# Fitting a helical minibinder to a bacterial CoA-binding protein

This site on a bacterial CoA-binding protein poses a problem of mixed chemistry. Small and branched hydrophobic side chains lie among arginines, glutamines and a glutamate, so a binder has to cover nonpolar surface while leaving the neighboring polar groups with partners or access to water.

Target sequence: MDNVERILREFRTIAVVGLSRDPSKAAHAIPARMQRAGFRIIPVNPHVESVLGEKSYASLEAVPFSVEVVLVFRPSEEAAAVAKEAVALGAKALWLQQGITSPEARTLAEAAGMLYVEDRCIGVERAAHGVVKS

The starting design was a 65-residue minibinder: MTAEEKVIEIAKKNYPEAYELYEKVMNSPDYTPSQRQLVEDKFFDAVEEKDPEAFKNFLRKNILK

Modelled complex:
């Protein structure tokens, strides 16, 4: 079982770094569909107070509870910094959304024992694997 | 064959009109990578839900002008 399928089947709590409140953006629509499928979405965006009916946190460090997956909708050059925060938080997986890659983020995540995915759309992968959380 | 490729095969066979529209957007330089990402997500959702009309309506309302 590859990391994509493992992450989708094993975890349900996703902190989304760069979640947009603009419903016309992929960075909103994709997390919204993950939430509809039963994943718990924790928005992380310092410019948004709430979105998808959830409180938004200014940073991963500010999240006061455990998260399993860190999903990144930020430019590739920011991914390594997010990876460091995800490691410090004790996240189990780091997922860089479609179009986002970082050799450094991969090295950091894998060295910490995290499952790592980059350049894949989590919404497409969820639908393709038929994963639903109840 | 990947899970994504299996879904595309299903769509080509069962929803050829929706698949044709999907491919047109995905292969056109007129759309941004962000738009293509959104369209792909909606397409896979519609195939999962067996609702190709939802995808076509989404495109008309939000992507195709």
């Amino acid at each position: 079982m590859d990391n994509v399928e493992r992450i989708l089947r094993e975890f349900r709590t996703i902190a989304v770094v760069g979640l947009s409140r603009d419903p016309s953006k992929a960075a909103h629509a994709i997390p919204a569909r993950m939430q509809r499928a039963g994943f718990r979405i924790i928005p992380v965006n310092p410019h948004v107070e709430s979105v998808l009916g959830e409180k938004s946190y200014a940073s991963l460090e500010a999240v006061p509870f455990s998260v399993e997956v860190v999903l990144v909708f930020r430019p590739s050059e920011e991914a390594a910094a997010v990876a460091k925060e995800a490691v410090a938080l004790g996240a189990k997986a780091l997922w860089l959304q479609q179009g986002i890659t970082s050799p450094e983020a991969r090295t950091l995540a894998e060295a910490a024992g995290m499952l790592y995915v980059e350049d894949r759309c989590i919404g497409v992968e969820r639908a393709a694997h038929g994963v639903v959380k109840s | 064959m990947t899970a994504e490729e299996k879904v595309i095969e299903i769509a080509k066979k069962n929803y050829p009109e929706a698949y044709e529209l999907y491919e047109k957007v995905m292969n056109s330089p007129d759309y941004t990578p962000s738009q293509r990402q959104l369209v792909e997500d909606k397409f896979f959702d519609a195939v999962e839900e067996k609702d190709p009309e939802a995808f076509k309506n989404f495109l008309r309302k939000n992507i195709l002008k």

All structures here were predicted, and every change in binding was a computational model's assessment of them, with nothing measured.

The binder met the target with its first and third helices. From helix 1, A3, E4 and V7 gathered around target A128. Helix 3 ran from the target's A26, I30, Q97 and Q98 past R33 to the helix bearing V124, R126 and A127.

## Trial 1: S34A

S34A scored below the starting design. Binder S34, in helix 3, had only grazed target A26, and the alanine variant could not be placed on the target with confidence. Alanine removes a hydroxyl that can hydrogen bond, but that faint original contact did not explain the loss. The serine stayed.

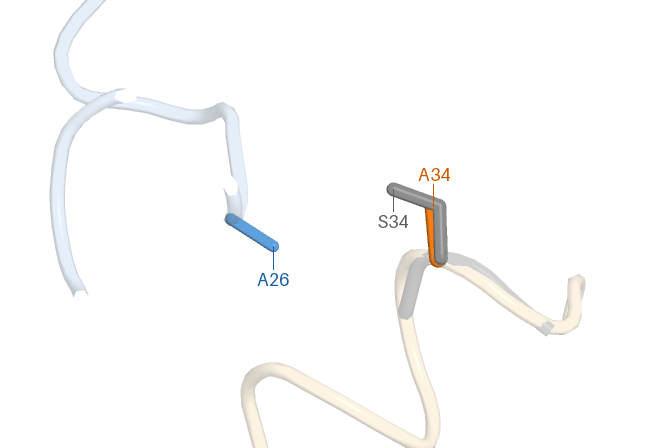
S34A near target A26, with the variant laid onto the earlier design's pose, the old side chain in gray, the new one in orange and target residues in blue. In every panel, a dashed line is a polar contact in that particular model; the text follows the consensus of the predictions, so the two can differ.

## Trial 2: E40T

E40T was predicted to destabilize the complex relative to the starting design. Binder E40, in helix 3, had rested against target V124, whereas the threonine variant had no reliable modelled pose. Threonine is shorter, uncharged and less comfortable in a helix. Any of those differences might have mattered, and the edit was dropped.

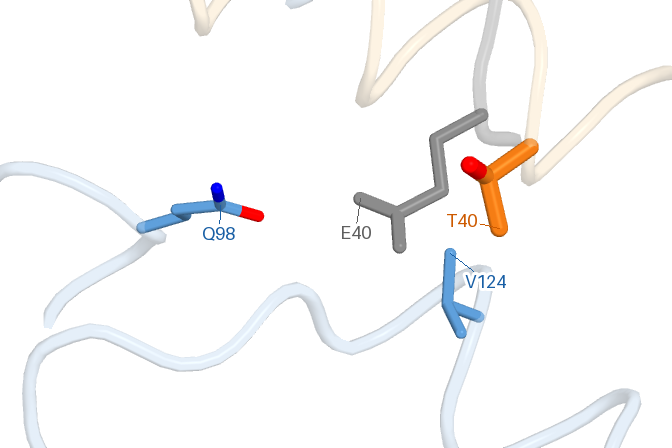
E40T with target Q98 and V124.

## Trial 3: D41E

With D41E, the modelled interaction got weaker than in the starting design. Binder D41, also in helix 3, had lain against target I30 and R33 and formed a salt bridge with the arginine. Glutamate keeps the charge and adds a methylene, yet the variant's placement was uncertain. Possibly a longer acid was hard to accommodate beside the hydrophobic I30. The starting design remained the reference.

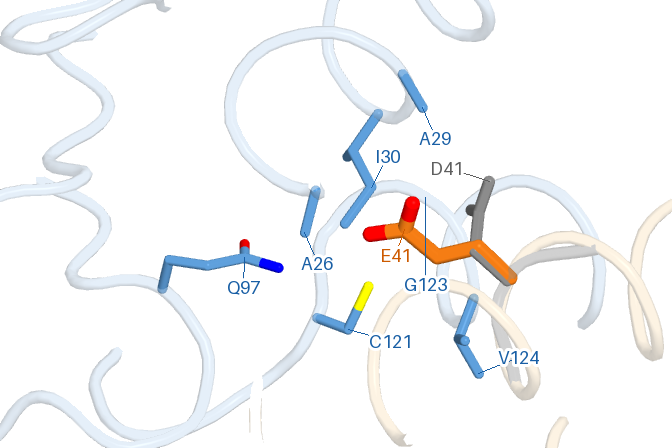
D41E, with the variant laid onto the earlier design's pose, among target residues including A29, I30, G123 and V124.

## Trial 4: E4V

E4V scored far above the starting design. Binder E4, in helix 1, had formed a salt bridge with target R120 and touched A128, but it also sat close to the like charge of target E125. Valine made only light contact with V124, E125 and A128.

With so little new packing, the likely benefit was the removal of an acid from beside another acid and a nonpolar patch. That apparently outweighed the lost salt bridge. The V4 variant became the best design so far.

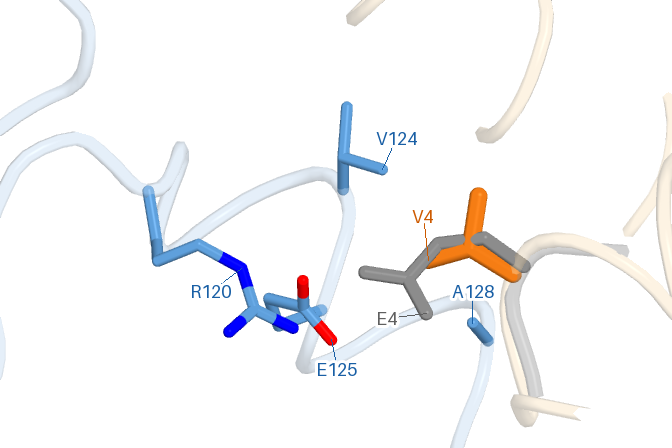
E4V with target R120, V124, E125 and A128.

## Trial 5: D45V

D45V was computed to be unfavorable against the best design so far. Binder D45, in helix 3, had leaned on target R33 and paired with its charge. Valine merely brushed R33, R126 and A127. New contacts appeared between binder D41 and target G123 and between binder K42 and target R33, but evidently did not compensate. This arginine-flanked position seemed to suit an acid, and D45 was retained.

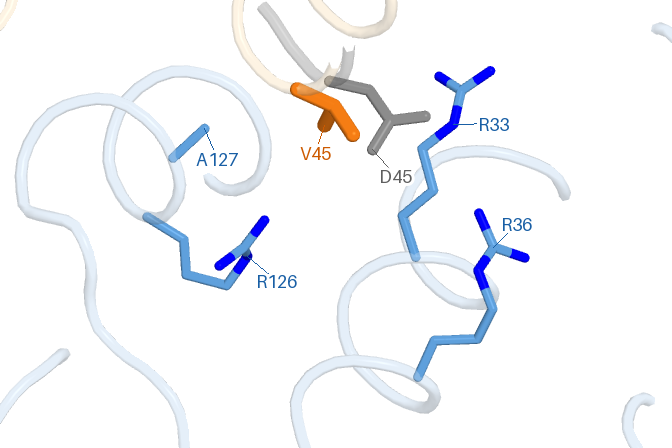
D45V with target R33, R36, R126 and A127.

## Trial 6: F44L

F44L scored far below the best design so far. Binder F44, in helix 3, had sat against target V124, and leucine did the same. Binder V4 settled more closely onto V124 and A128, while binder K42 came near the like charge of target R36.

That repulsion may have contributed, but the contacts hardly explained so large a drop. A flat aromatic ring may cover this surface in a way that a smaller, branched side chain cannot. The phenylalanine was kept.

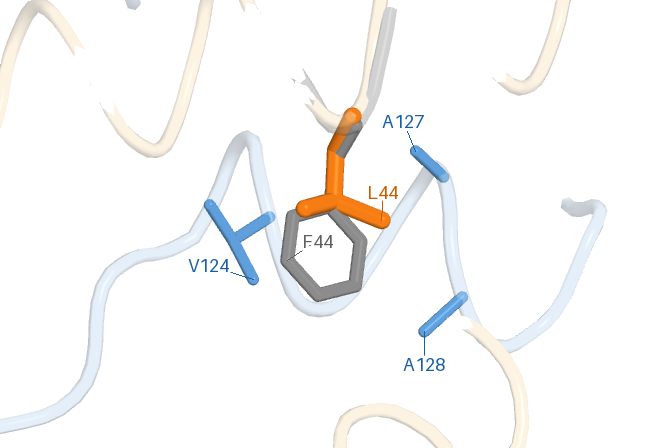
F44L with target V124, A127 and A128.

## Trial 7: Q37K

The modelled interaction became much weaker with Q37K. In the best design so far, binder Q37 reached from helix 3 to target A26, I30 and Q98 and hydrogen bonded to Q97. Lysine touched Q98 and bonded to its backbone, but gave up the other partners. It probably paid both for leaving the A26 side of the site and for bringing a charge into partly nonpolar surroundings. The edit was discarded.

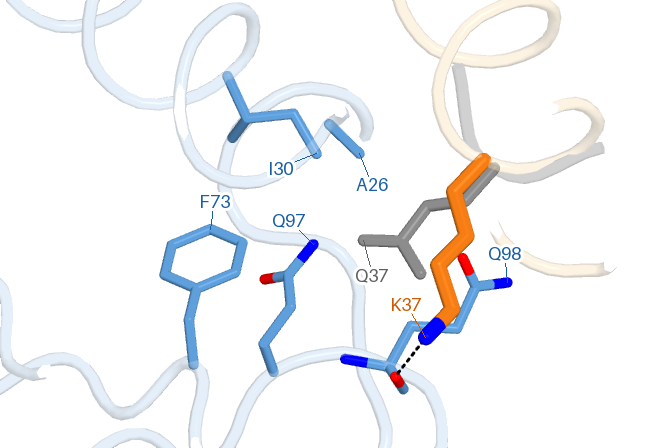
Q37K with target A26, I30, F73, Q97 and Q98.

## Trial 8: Q37P

Q37P was predicted to destabilize the complex severely compared with the best design so far. The binder's pose shifted, and proline lay against target S24, K25 and A26, without glutamine's contacts to I30, Q97 and Q98. Proline has little reach and lacks the backbone NH that a helix normally uses, so it may also have disturbed helix 3. Glutamine remained in place.

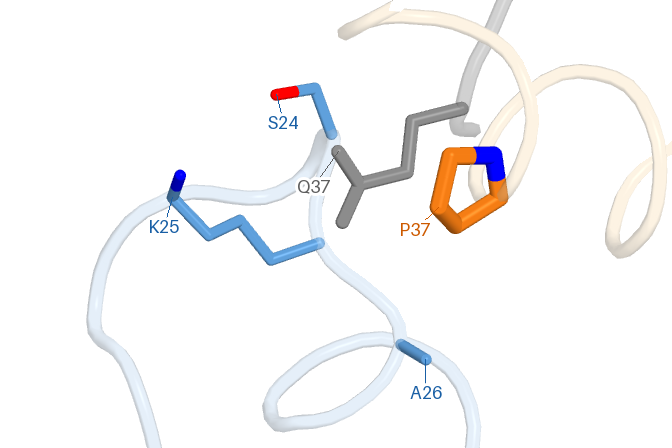
Q37P with target S24, K25 and A26, the old binder laid onto the new pose.

## Trial 9: V4F

V4F came out far below the best design so far. Binder V4 had lightly touched target V124, E125 and A128, while phenylalanine made firmer contact with V124 alone. The contacts left the size of the loss unexplained, though a bulky ring could have interfered with the seating of helix 1. Taken with the glutamate result, this suggested a position suited to something both small and uncharged, and valine was carried forward.

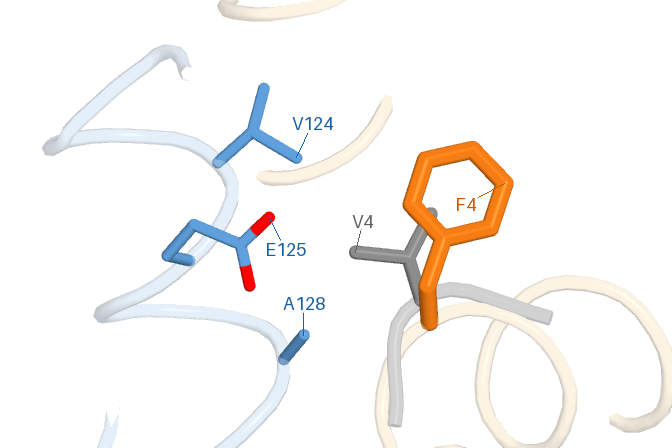
V4F with target V124, E125 and A128.

## Trial 10: Q37W

Q37W was computed to be unfavorable relative to the best design so far. Tryptophan lay along target Q98 and G99, abandoning the contacts with A26 and I30 and the hydrogen bond to Q97 that binder Q37 had made. The indole was probably too broad for the space glutamine occupied. It was not adopted.

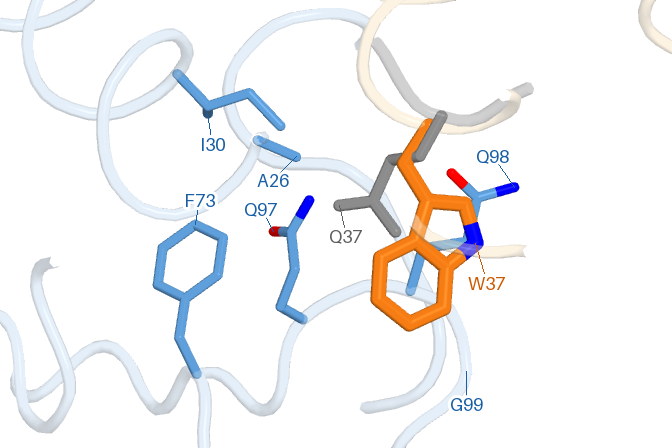
Q37W with target A26, I30, Q97, Q98 and G99.

## Trial 11: E40K

With E40K, the modelled interaction was weaker than in the best design so far. Both side chains touched target V124, as either can through its methylenes, so the contacts did not explain the difference. Since neutral threonine had also lost ground, the carboxylate at binder position 40 may have been useful in itself. E40 stayed.

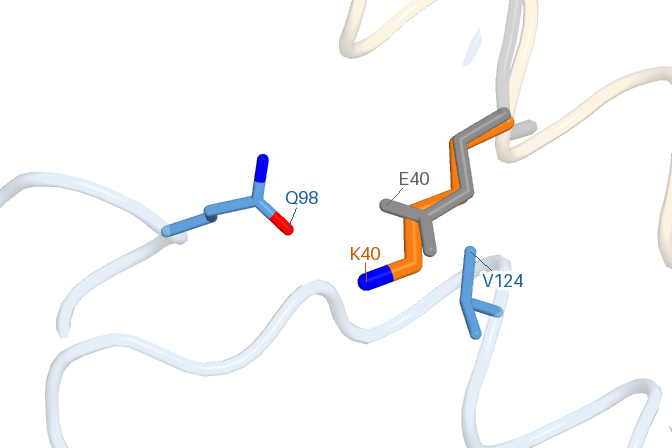
E40K with target Q98 and V124.

## Trial 12: F44I

F44I scored far below the best design so far. Isoleucine touched target A127 and A128 as well as phenylalanine's partner, V124. Binder V4 also drew closer to V124 and A128, and binder D41 reached target G123.

A wider set of contacts therefore did not mean a better predicted interface. Leucine and isoleucine had both fallen well short despite being hydrophobic, which pointed to the size or shape of the ring. F44 was retained.

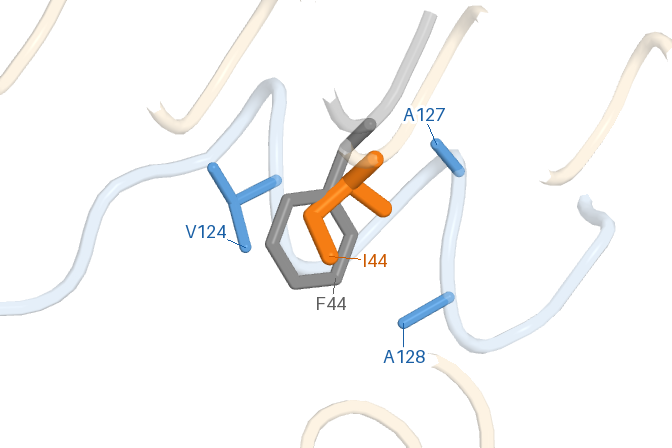
F44I with target V124, A127 and A128.

## Trial 13: E48D

E48D made the modelled interaction much weaker than that of the best design so far. Binder E48, in helix 3, had formed a salt bridge with target R126 and rested on A127, and aspartate preserved both. The contacts thus offered no explanation. The shorter side chain might have met the arginine with poorer geometry, and aspartate also favors helices less. The glutamate was kept.

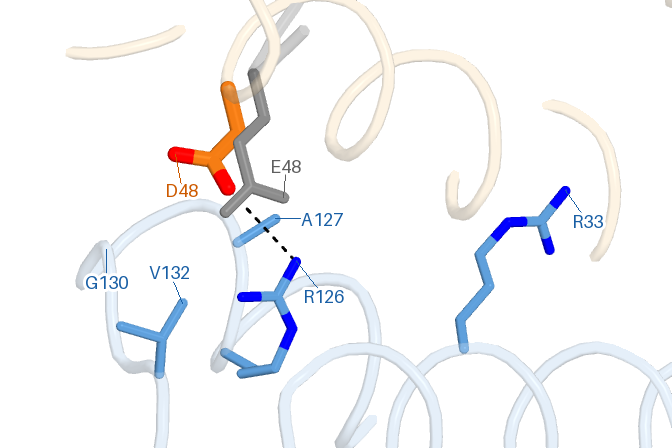
E48D with target residues including R33, R126 and A127.

## Trial 14: D41L

D41L was predicted to stabilize the complex relative to the best design so far. Binder D41 had touched target I30 and R33, with a salt bridge and a backbone hydrogen bond to the arginine. Leucine gave up those polar links, stayed against both residues and extended to A29 and G123. Elsewhere, binder S34 gained a hydrogen bond to the backbone of target A26, and binder E49 formed a salt bridge with R33.

Position 41 apparently faced a mostly nonpolar hollow, which would also fit the poor result with glutamate. Leucine could fill it while other acids attended to the arginine's charge. The design carrying V4 and L41 became the best design so far.

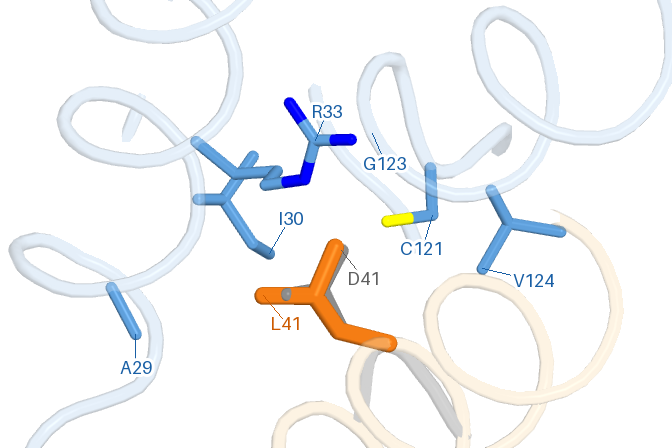
D41L with target A29, I30, R33, C121, G123 and V124.

## Trial 15: Q37M

Q37M scored about level with the best design so far. In that design, binder Q37 touched target A26 and Q98 and hydrogen bonded to Q97 and the Q98 backbone. Methionine lost the hydrogen bonds but lay against A26, I30 and Q98.

Nonpolar contact could seemingly stand in for those bonds. Glutamine and methionine both spanned A26 and Q98, which lysine, proline and tryptophan had not done, although those three were tried before L41 was present. With no clear gain, Q37 stayed.

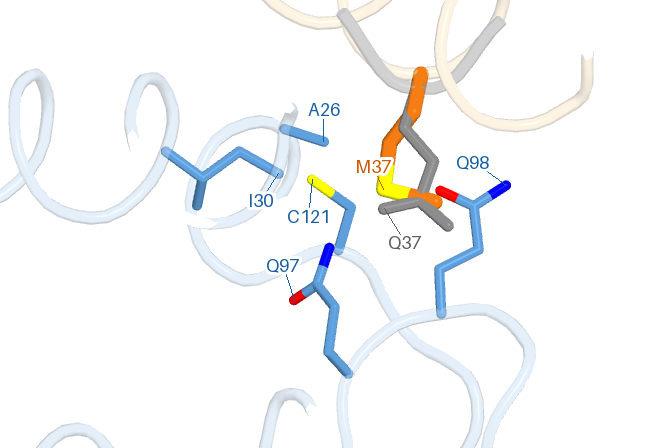
Q37M with target A26, I30, Q97, Q98 and C121.

## Trial 16: L38A

L38A was computed to be unfavorable against the best design so far. Binder L38, in helix 3, had only skimmed target S24, A26 and A29, and alanine made no consistent contact. The hydrogen bonds from binder S34 to the A26 backbone and from binder Q37 to Q97 and the Q98 backbone also disappeared. Leucine may have helped hold its neighbors in position, and it was retained.

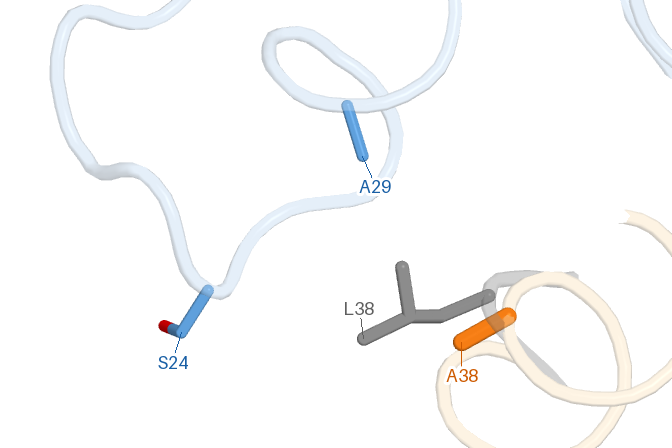
L38A with target S24 and A29.

## Trial 17: E49D

E49D left the modelled interaction essentially unchanged from the best design so far. Binder E49, in helix 3, had formed a salt bridge with target R33, whereas aspartate had no lasting contact with the target. That bridge was probably dispensable, perhaps because R33 had other acidic partners in binder D45 and E48. The edit was not carried forward.

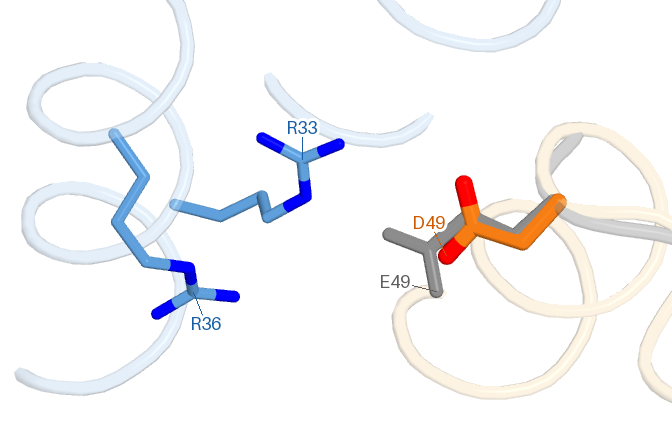
E49D with target R33 and R36.

## The resulting design

The best design overall combined E4V and D41L. It scored far above the start, and its interface was predicted with confidence.

Final sequence: MTAVEKVIEIAKKNYPEAYELYEKVMNSPDYTPSQRQLVELKFFDAVEEKDPEAFKNFLRKNILK

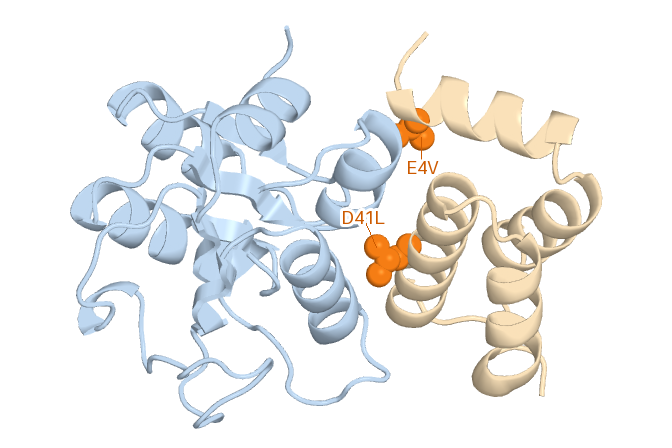
The whole final complex, with the target in pale blue, the binder in pale orange and the side chains that differ from the start as orange spheres.

## What this target wants from a binder

The predictions favored a nonpolar center with precisely shaped side chains. That meant leucine at binder position 41 against target A29, I30 and G123, phenylalanine at 44 against V124 and A128, and a compact valine at 4 near E125. Binder A3 and V7 added contact around target A128 but were not varied.

At one end of helix 3, the predictions favored a slender, uncharged glutamine or methionine at 37 spanning target A26 and Q98, supported by serine at 34 and leucine at 38. Glutamate was preferred at 40, where it finally hydrogen bonded to target Q98. Toward the other end, they favored aspartate at 45 for target R33 and glutamate at 48 for R126 and R33, while 49 accepted either acid.

By these predictions, the things to avoid were acids at 4 and 41, a large ring at 4 or 37, lysine at 37 or 40, proline at 37, an aliphatic substitute at 44 and a shorter acid at 48. A salt bridge alone was a poor guide to a residue's worth, since both retained edits gave one up.